Interviewer: The target is the 1,4-alpha-glucan branching protein from Psychromonas.

Target sequence: MSIKKQYLKSKPEVKITFEIESKDAADADSISLLSEHNDWQTIEFKKLKSGKFKVAFNVSTATCEGFQYIFQVTNSTGEQSMLLPTGADNYVDNGMNDGGQNAVLKIA

Starting nanobody: QLQLVESGGGLVQAGGSMRLSCAASRNYAANEMGWHRQAPGKQRELVAKILATATYYADSVKGRFTISRDNTKNTVYLQMNSLKVEDTAVYYCAAYSFKEKTTYWGQGTQVTVSS

This is the structural model for those sequences.
Amino acid sequence: MSIKKQYLKSKPEVKITFEIESKDAADADSISLLSEHNDWQTIEFKKLKSGKFKVAFNVSTATCEGFQYIFQVTNSTGEQSMLLPTGADNYVDNGMNDGGQNAVLKIA
Amino acid sequence: QLQLVESGGGLVQAGGSMRLSCAASRNYAANEMGWHRQAPGKQRELVAKILATATYYADSVKGRFTISRDNTKNTVYLQMNSLKVEDTAVYYCAAYSFKEKTTYWGQGTQVTVSS
């Protein structure tokens, strides 16, 4: 799994790119991002010809210090589950008193 | 302030089914919601949770329980099938507000599974 941060020079924004292989996503048929940066509205990863999954979006460096996120994976039978992404800057309790976590990406 | 009200509990025979409901006082689409339970003498444990359409289940209930939500009614449900005596507990609705960093709890509803 890889995370890329590309800080723009022309405006106070950073382009975030997540890339993950199907084998690292429980052999998912599809993957969606759930993230604090857009009020937890789902963003579906694009499946590439290589079989990797990729999503990219911009976040304001002027107003965002960081955000929580997690992946939702869907298998070939339509069963959905949550996947804790690897390689995050930090991990925090998800607030459900279940020992579970969300990933955190630091921005500013 | 988010308020949660559970309903649907009661007495059921082993092997039976029961549906719990939790009505939220406002739109909760951006909140993580779930069901916990506490059996006599046990610690409270997570049963199921839902964020957007993503669901999670404790191993002890996987395949038997289903969590769902109806955002038009601000309601989350727990469908419990193939109930066992071990499922006897007080069931609590919970919601976590990411914005407020606060967990809200319902009052609980008793579920009793008789053999």

Designer: All the structures and binding effects here are computed predictions, and none is measured.

Interviewer: Numbering each chain sequentially, the first substitution is T55Q, in the binder's CDR2. What does Thr55 touch, and what happens?

Designer: The starting design has no reliable pose, so its contacts are unknown. Predicted affinity decreases with glutamine. The variant can't be placed reliably either, which leaves no structural explanation. The starting design remains the incumbent, the best so far.

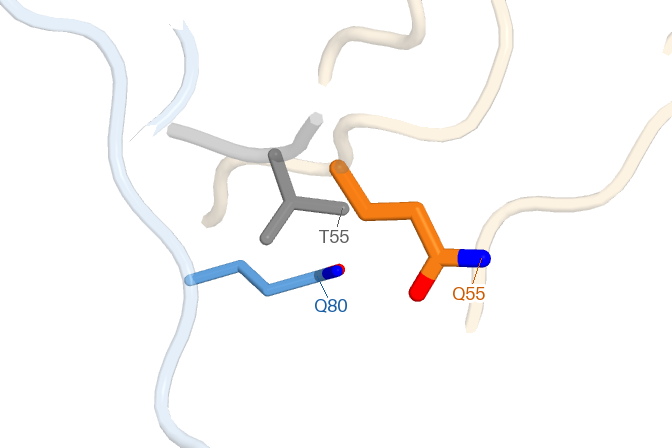
T55Q near target Gln80, with the old side chain in gray, the new one in orange and the target in blue. These views use one predicted model apiece and draw its polar contacts as dashes; the text goes by what most predictions agree on, which may be fewer bonds.

Interviewer: What about T103E, in CDR3?

Designer: The partners of binder Thr103 are equally uncertain. Predicted affinity is lower than the incumbent's, and with the pose still unresolved, contacts can't say why. Threonine stays.

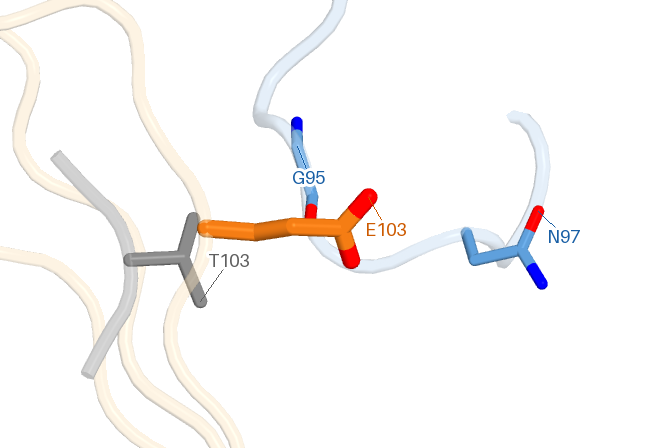
T103E with target Gly95 and Asn97.

Interviewer: And T103L, at the same position?

Designer: Starting from that same unplaced threonine, predicted affinity increases. The binder now has a credible pose, with its Leu103 against target Met96. Leucine and methionine are both nonpolar, so burying them together probably helps settle the complex. This becomes the incumbent.

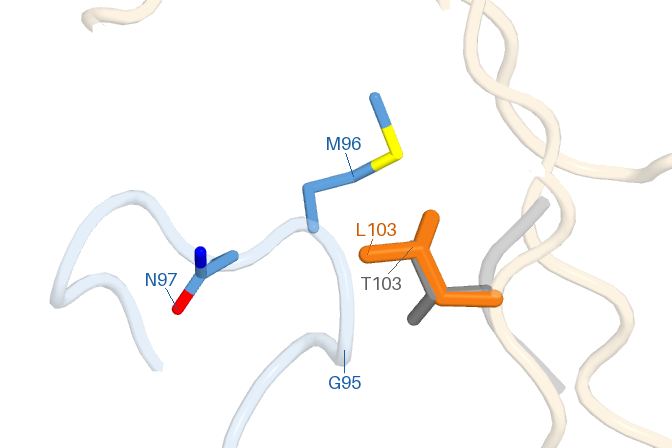
T103L with target Gly95, Met96 and Asn97.

Interviewer: The next step is A52S, in CDR2. What is the alanine doing?

Designer: It only grazes target Leu34 and Trp40. With serine, predicted affinity is higher, and the substitution is carried forward. Ser52 brushes those residues plus target Gln41 and Thr42, while binder Leu51 now rests against target Leu34. A small hydroxyl group may suit this partly polar patch, though the benefit could also come through the neighboring leucine.

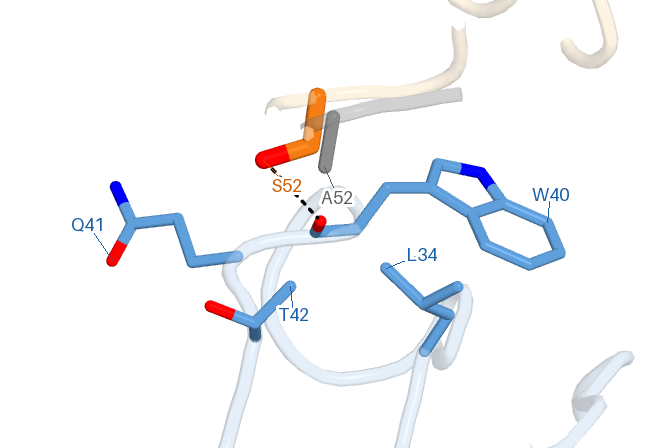
A52S with target Leu34, Trp40, Gln41 and Thr42.

Interviewer: How does F98L fare, in CDR3?

Designer: Binder Phe98 lies against target Trp40. Predicted affinity decreases sharply with leucine, so the incumbent stands. The variant has no dependable pose. Leucine is still hydrophobic, which suggests that the broad, flat ring matters beside the tryptophan.

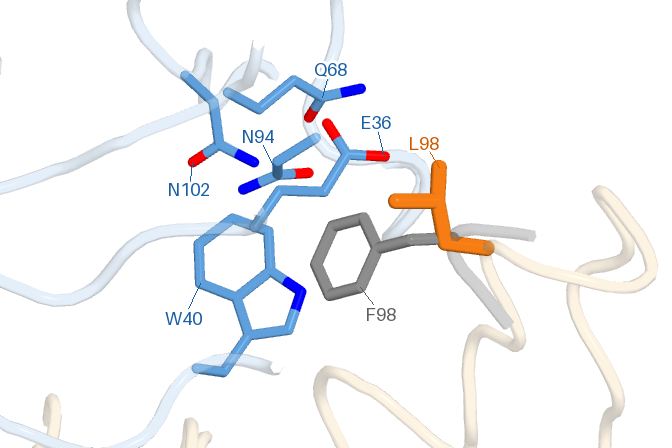
F98L with target Glu36, Trp40, Gln68, Asn94 and Asn102.

Interviewer: What does L103E do?

Designer: It replaces the binder leucine that contacts target Met96. Predicted affinity is far lower, and the binder's placement becomes uncertain again. Glutamate has now lost to both threonine and leucine here, plausibly because a charge is costly to bury beside methionine. Leucine is kept.

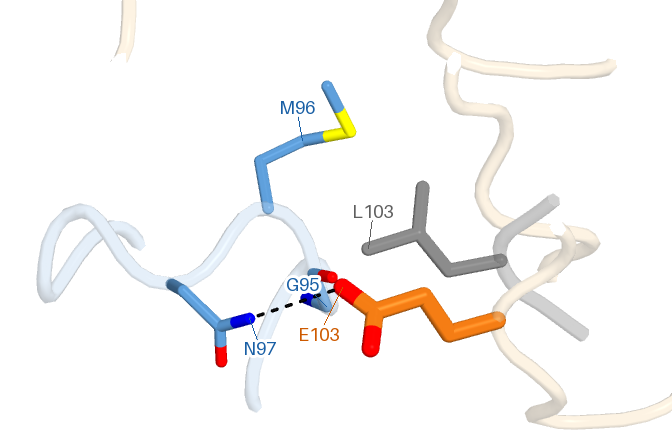
L103E with target Gly95, Met96 and Asn97.

Interviewer: Back at binder position 98, what happens with F98S?

Designer: The ring that meets target Trp40 is exchanged for a small polar group. There is a large decrease in predicted affinity, and no trustworthy pose emerges. Serine presumably covers too little of the tryptophan, and phenylalanine stays.

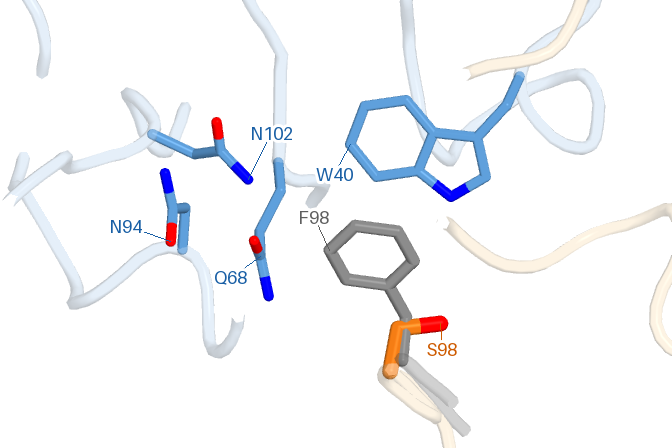
F98S laid onto the earlier design's pose, with target Trp40, Gln68, Asn94 and Asn102.

Interviewer: And Y96R, also in CDR3?

Designer: Binder Tyr96 sits against Gly95 and Met96 in a target loop. Predicted affinity is much lower with arginine, which is dropped. Its contacts can't be assigned with confidence. Glycine leaves the backbone accessible to a flat ring, and a flexible, charged chain may be a poor replacement.

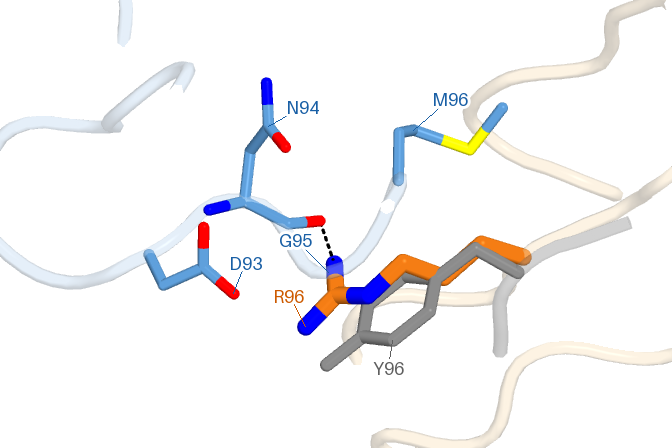
Y96R with target Asp93, Asn94, Gly95 and Met96.

Interviewer: What about Y96N?

Designer: Again the tyrosine on target Gly95 and Met96 is replaced, and predicted affinity decreases greatly. Asparagine still touches both and hydrogen-bonds to the backbone of target Asn94, a residue that binder Phe98 now also reaches. However, binder His36 and Lys49 lose their packing against target Met96, and the histidine loses its hydrogen bond to that backbone. The tyrosine may therefore position the loop for other binder residues, and it is retained.

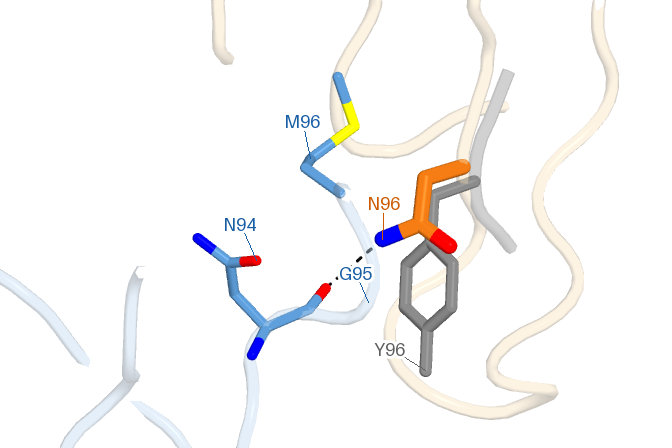
Y96N with target Asn94, Gly95 and Met96.

Interviewer: How does Y96T compare with the incumbent?

Designer: With threonine in place of the ring on target Gly95 and Met96, predicted affinity is far lower, and the pose is uncertain. Neither a long charged residue nor these shorter polar ones can stand in, so the aromatic surface is probably what counts. The incumbent holds.

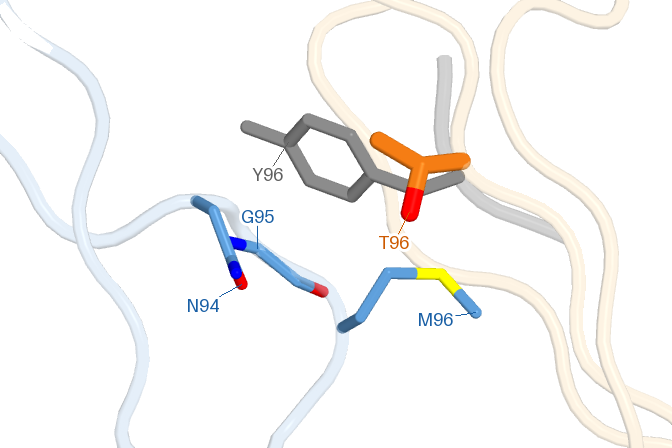
Y96T laid onto the earlier design's pose, with target Asn94, Gly95 and Met96.

Interviewer: The next step is E32Y, in CDR1. What changes?

Designer: Binder Glu32 leans on target Met96. Predicted affinity increases with tyrosine, making this the incumbent. Tyr32 keeps that contact, extends to target Met82 and Asn94, and hydrogen-bonds to target Asn102, although binder Lys49 comes away from target Met96. An uncharged ring likely suits the methionines better than a carboxylate does, while its hydroxyl can still take a polar partner.

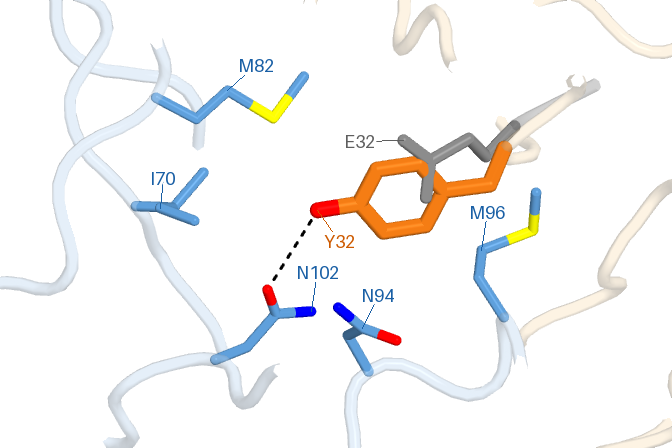
E32Y with target Ile70, Met82, Asn94, Met96 and Asn102.

Interviewer: On that background, what does F98T do?

Designer: Binder Phe98 still rests on target Trp40. Predicted affinity is lower with threonine, so it isn't kept. Threonine contacts target Trp40 and Gln68, and binder Tyr96 reaches target Asn94. But binder Thr53 and Thr55 lose their hydrogen bonds to target Thr42 and Gln80, and binder Ala54 leaves target Leu34. Every replacement tried here lacks the ring, which may help seat CDR2 as well as cover the tryptophan.

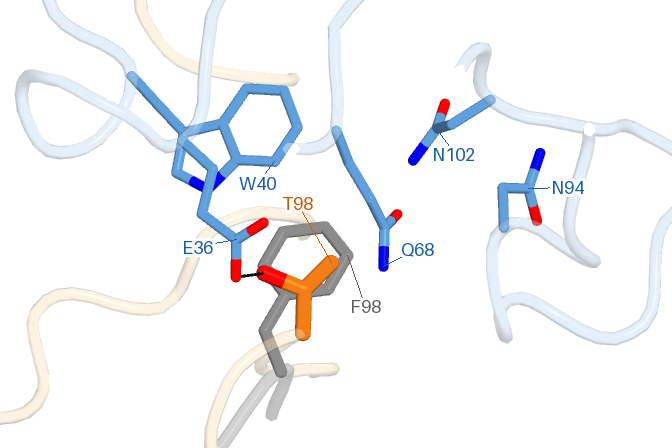
F98T with target Glu36, Trp40, Gln68, Asn94 and Asn102.

Interviewer: What about S52F, in CDR2?

Designer: In the current incumbent, Ser52 hydrogen-bonds to the backbone of target Trp40. With phenylalanine, predicted affinity decreases. The ring lies against target Trp40 and Gln41, but the serine's bond is gone, as are those from binder Thr53 and Thr55 to target Thr42 and Gln80. The extra bulk probably displaces the loop's polar groups from their partners. Serine stays.

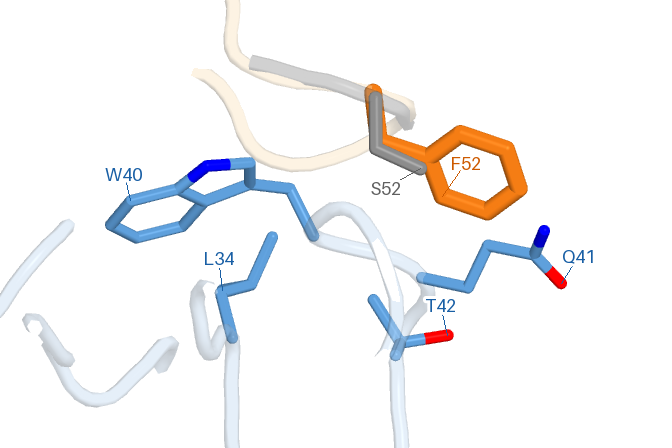
S52F with target Leu34, Trp40, Gln41 and Thr42.

Interviewer: And Y28I, in CDR1?

Designer: Binder Tyr28 has no lasting contact with the target. Predicted affinity is about the same, so the incumbent is retained. Isoleucine finds no steady partner either. Binder Ala54 gains a backbone hydrogen bond to target Gln72, while binder Leu51 and Ala54 leave target Leu34 and binder Tyr32 loses its bond to target Asn102. These shifts don't clearly explain the even result.

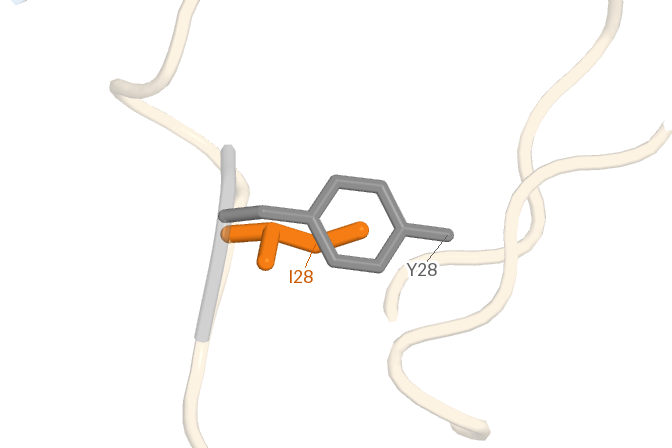
Y28I, with no target residue close enough to draw.

Interviewer: What happens with S97D, in CDR3?

Designer: Binder Ser97 doesn't consistently touch the target. Predicted affinity is essentially unchanged, and serine is kept. Aspartate also stays out of steady contact, though the bond from binder Tyr32 to target Asn102 disappears. The charge is probably tolerated because it lies outside the contact surface, even between two interface residues.

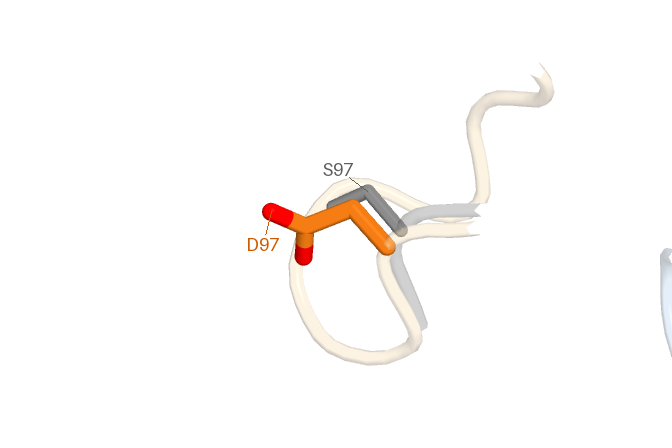
S97D, with no target residue near enough to show.

Interviewer: And N31M, in CDR1?

Designer: Binder Asn31 lacks a stable partner on the target. Predicted affinity stays roughly level, and the incumbent stands. Methionine forms no persistent contact, although binder Ala30 now meets target Asp39. A hydrophobic side chain seems to add little without a surface to cover.

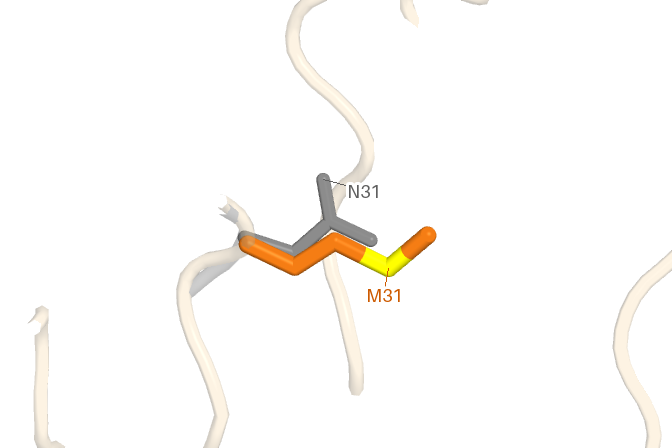
N31M, with no target residue within drawing range.

Interviewer: Which design comes out best overall?

Designer: The one carrying E32Y, A52S and T103L. Its predicted affinity is far higher than the starting design's, and its interface is modelled with confidence.

Final sequence: QLQLVESGGGLVQAGGSMRLSCAASRNYAANYMGWHRQAPGKQRELVAKILSTATYYADSVKGRFTISRDNTKNTVYLQMNSLKVEDTAVYYCAAYSFKEKTLYWGQGTQVTVSS

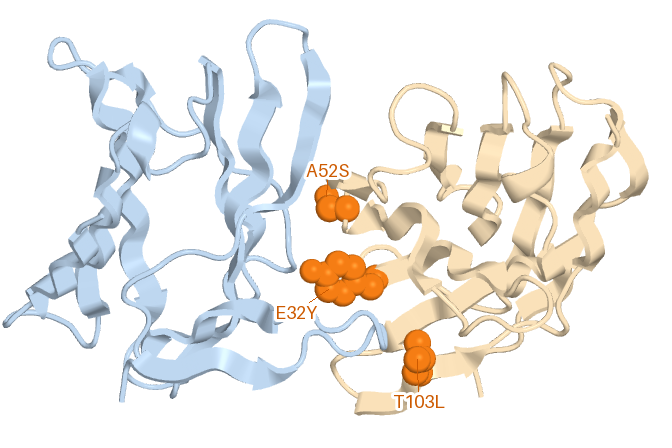
The final complex, with the target in pale blue, the binder in pale orange and the side chains changed by E32Y, A52S and T103L as orange spheres.

Interviewer: So what does this target want from a binder?

Designer: The predictions favor uncharged packing around the target's Met96 loop. That means a nonpolar leucine at binder position 103, a tyrosine at 96 lying on target Gly95, and a tyrosine at 32 spanning target Met82 and Met96. They also favor an aromatic ring at binder position 98 against target Trp40, and a small hydrogen-bonding residue at 52 beside that tryptophan's backbone.

Other modelled contacts support these, though their individual worth is mostly untested. In CDR2, binder Thr53 and Thr55 hydrogen-bond to target Thr42 and Gln80, binder Leu51 and Ala54 cover target Leu34, binder Tyr56 meets target Met82, and binder Lys49 forms a salt bridge with target Asp98. From the binder's framework, His36 holds target Met96 and Leu46 touches target Asp98.

The predictions argue against glutamate at binder positions 32 and 103, removing the rings at 96 and 98, a bulky ring at 52 and, without a structural explanation, glutamine at 55. Binder positions 28, 31 and 97 tolerate the substitutions tried but show no predicted gain from them.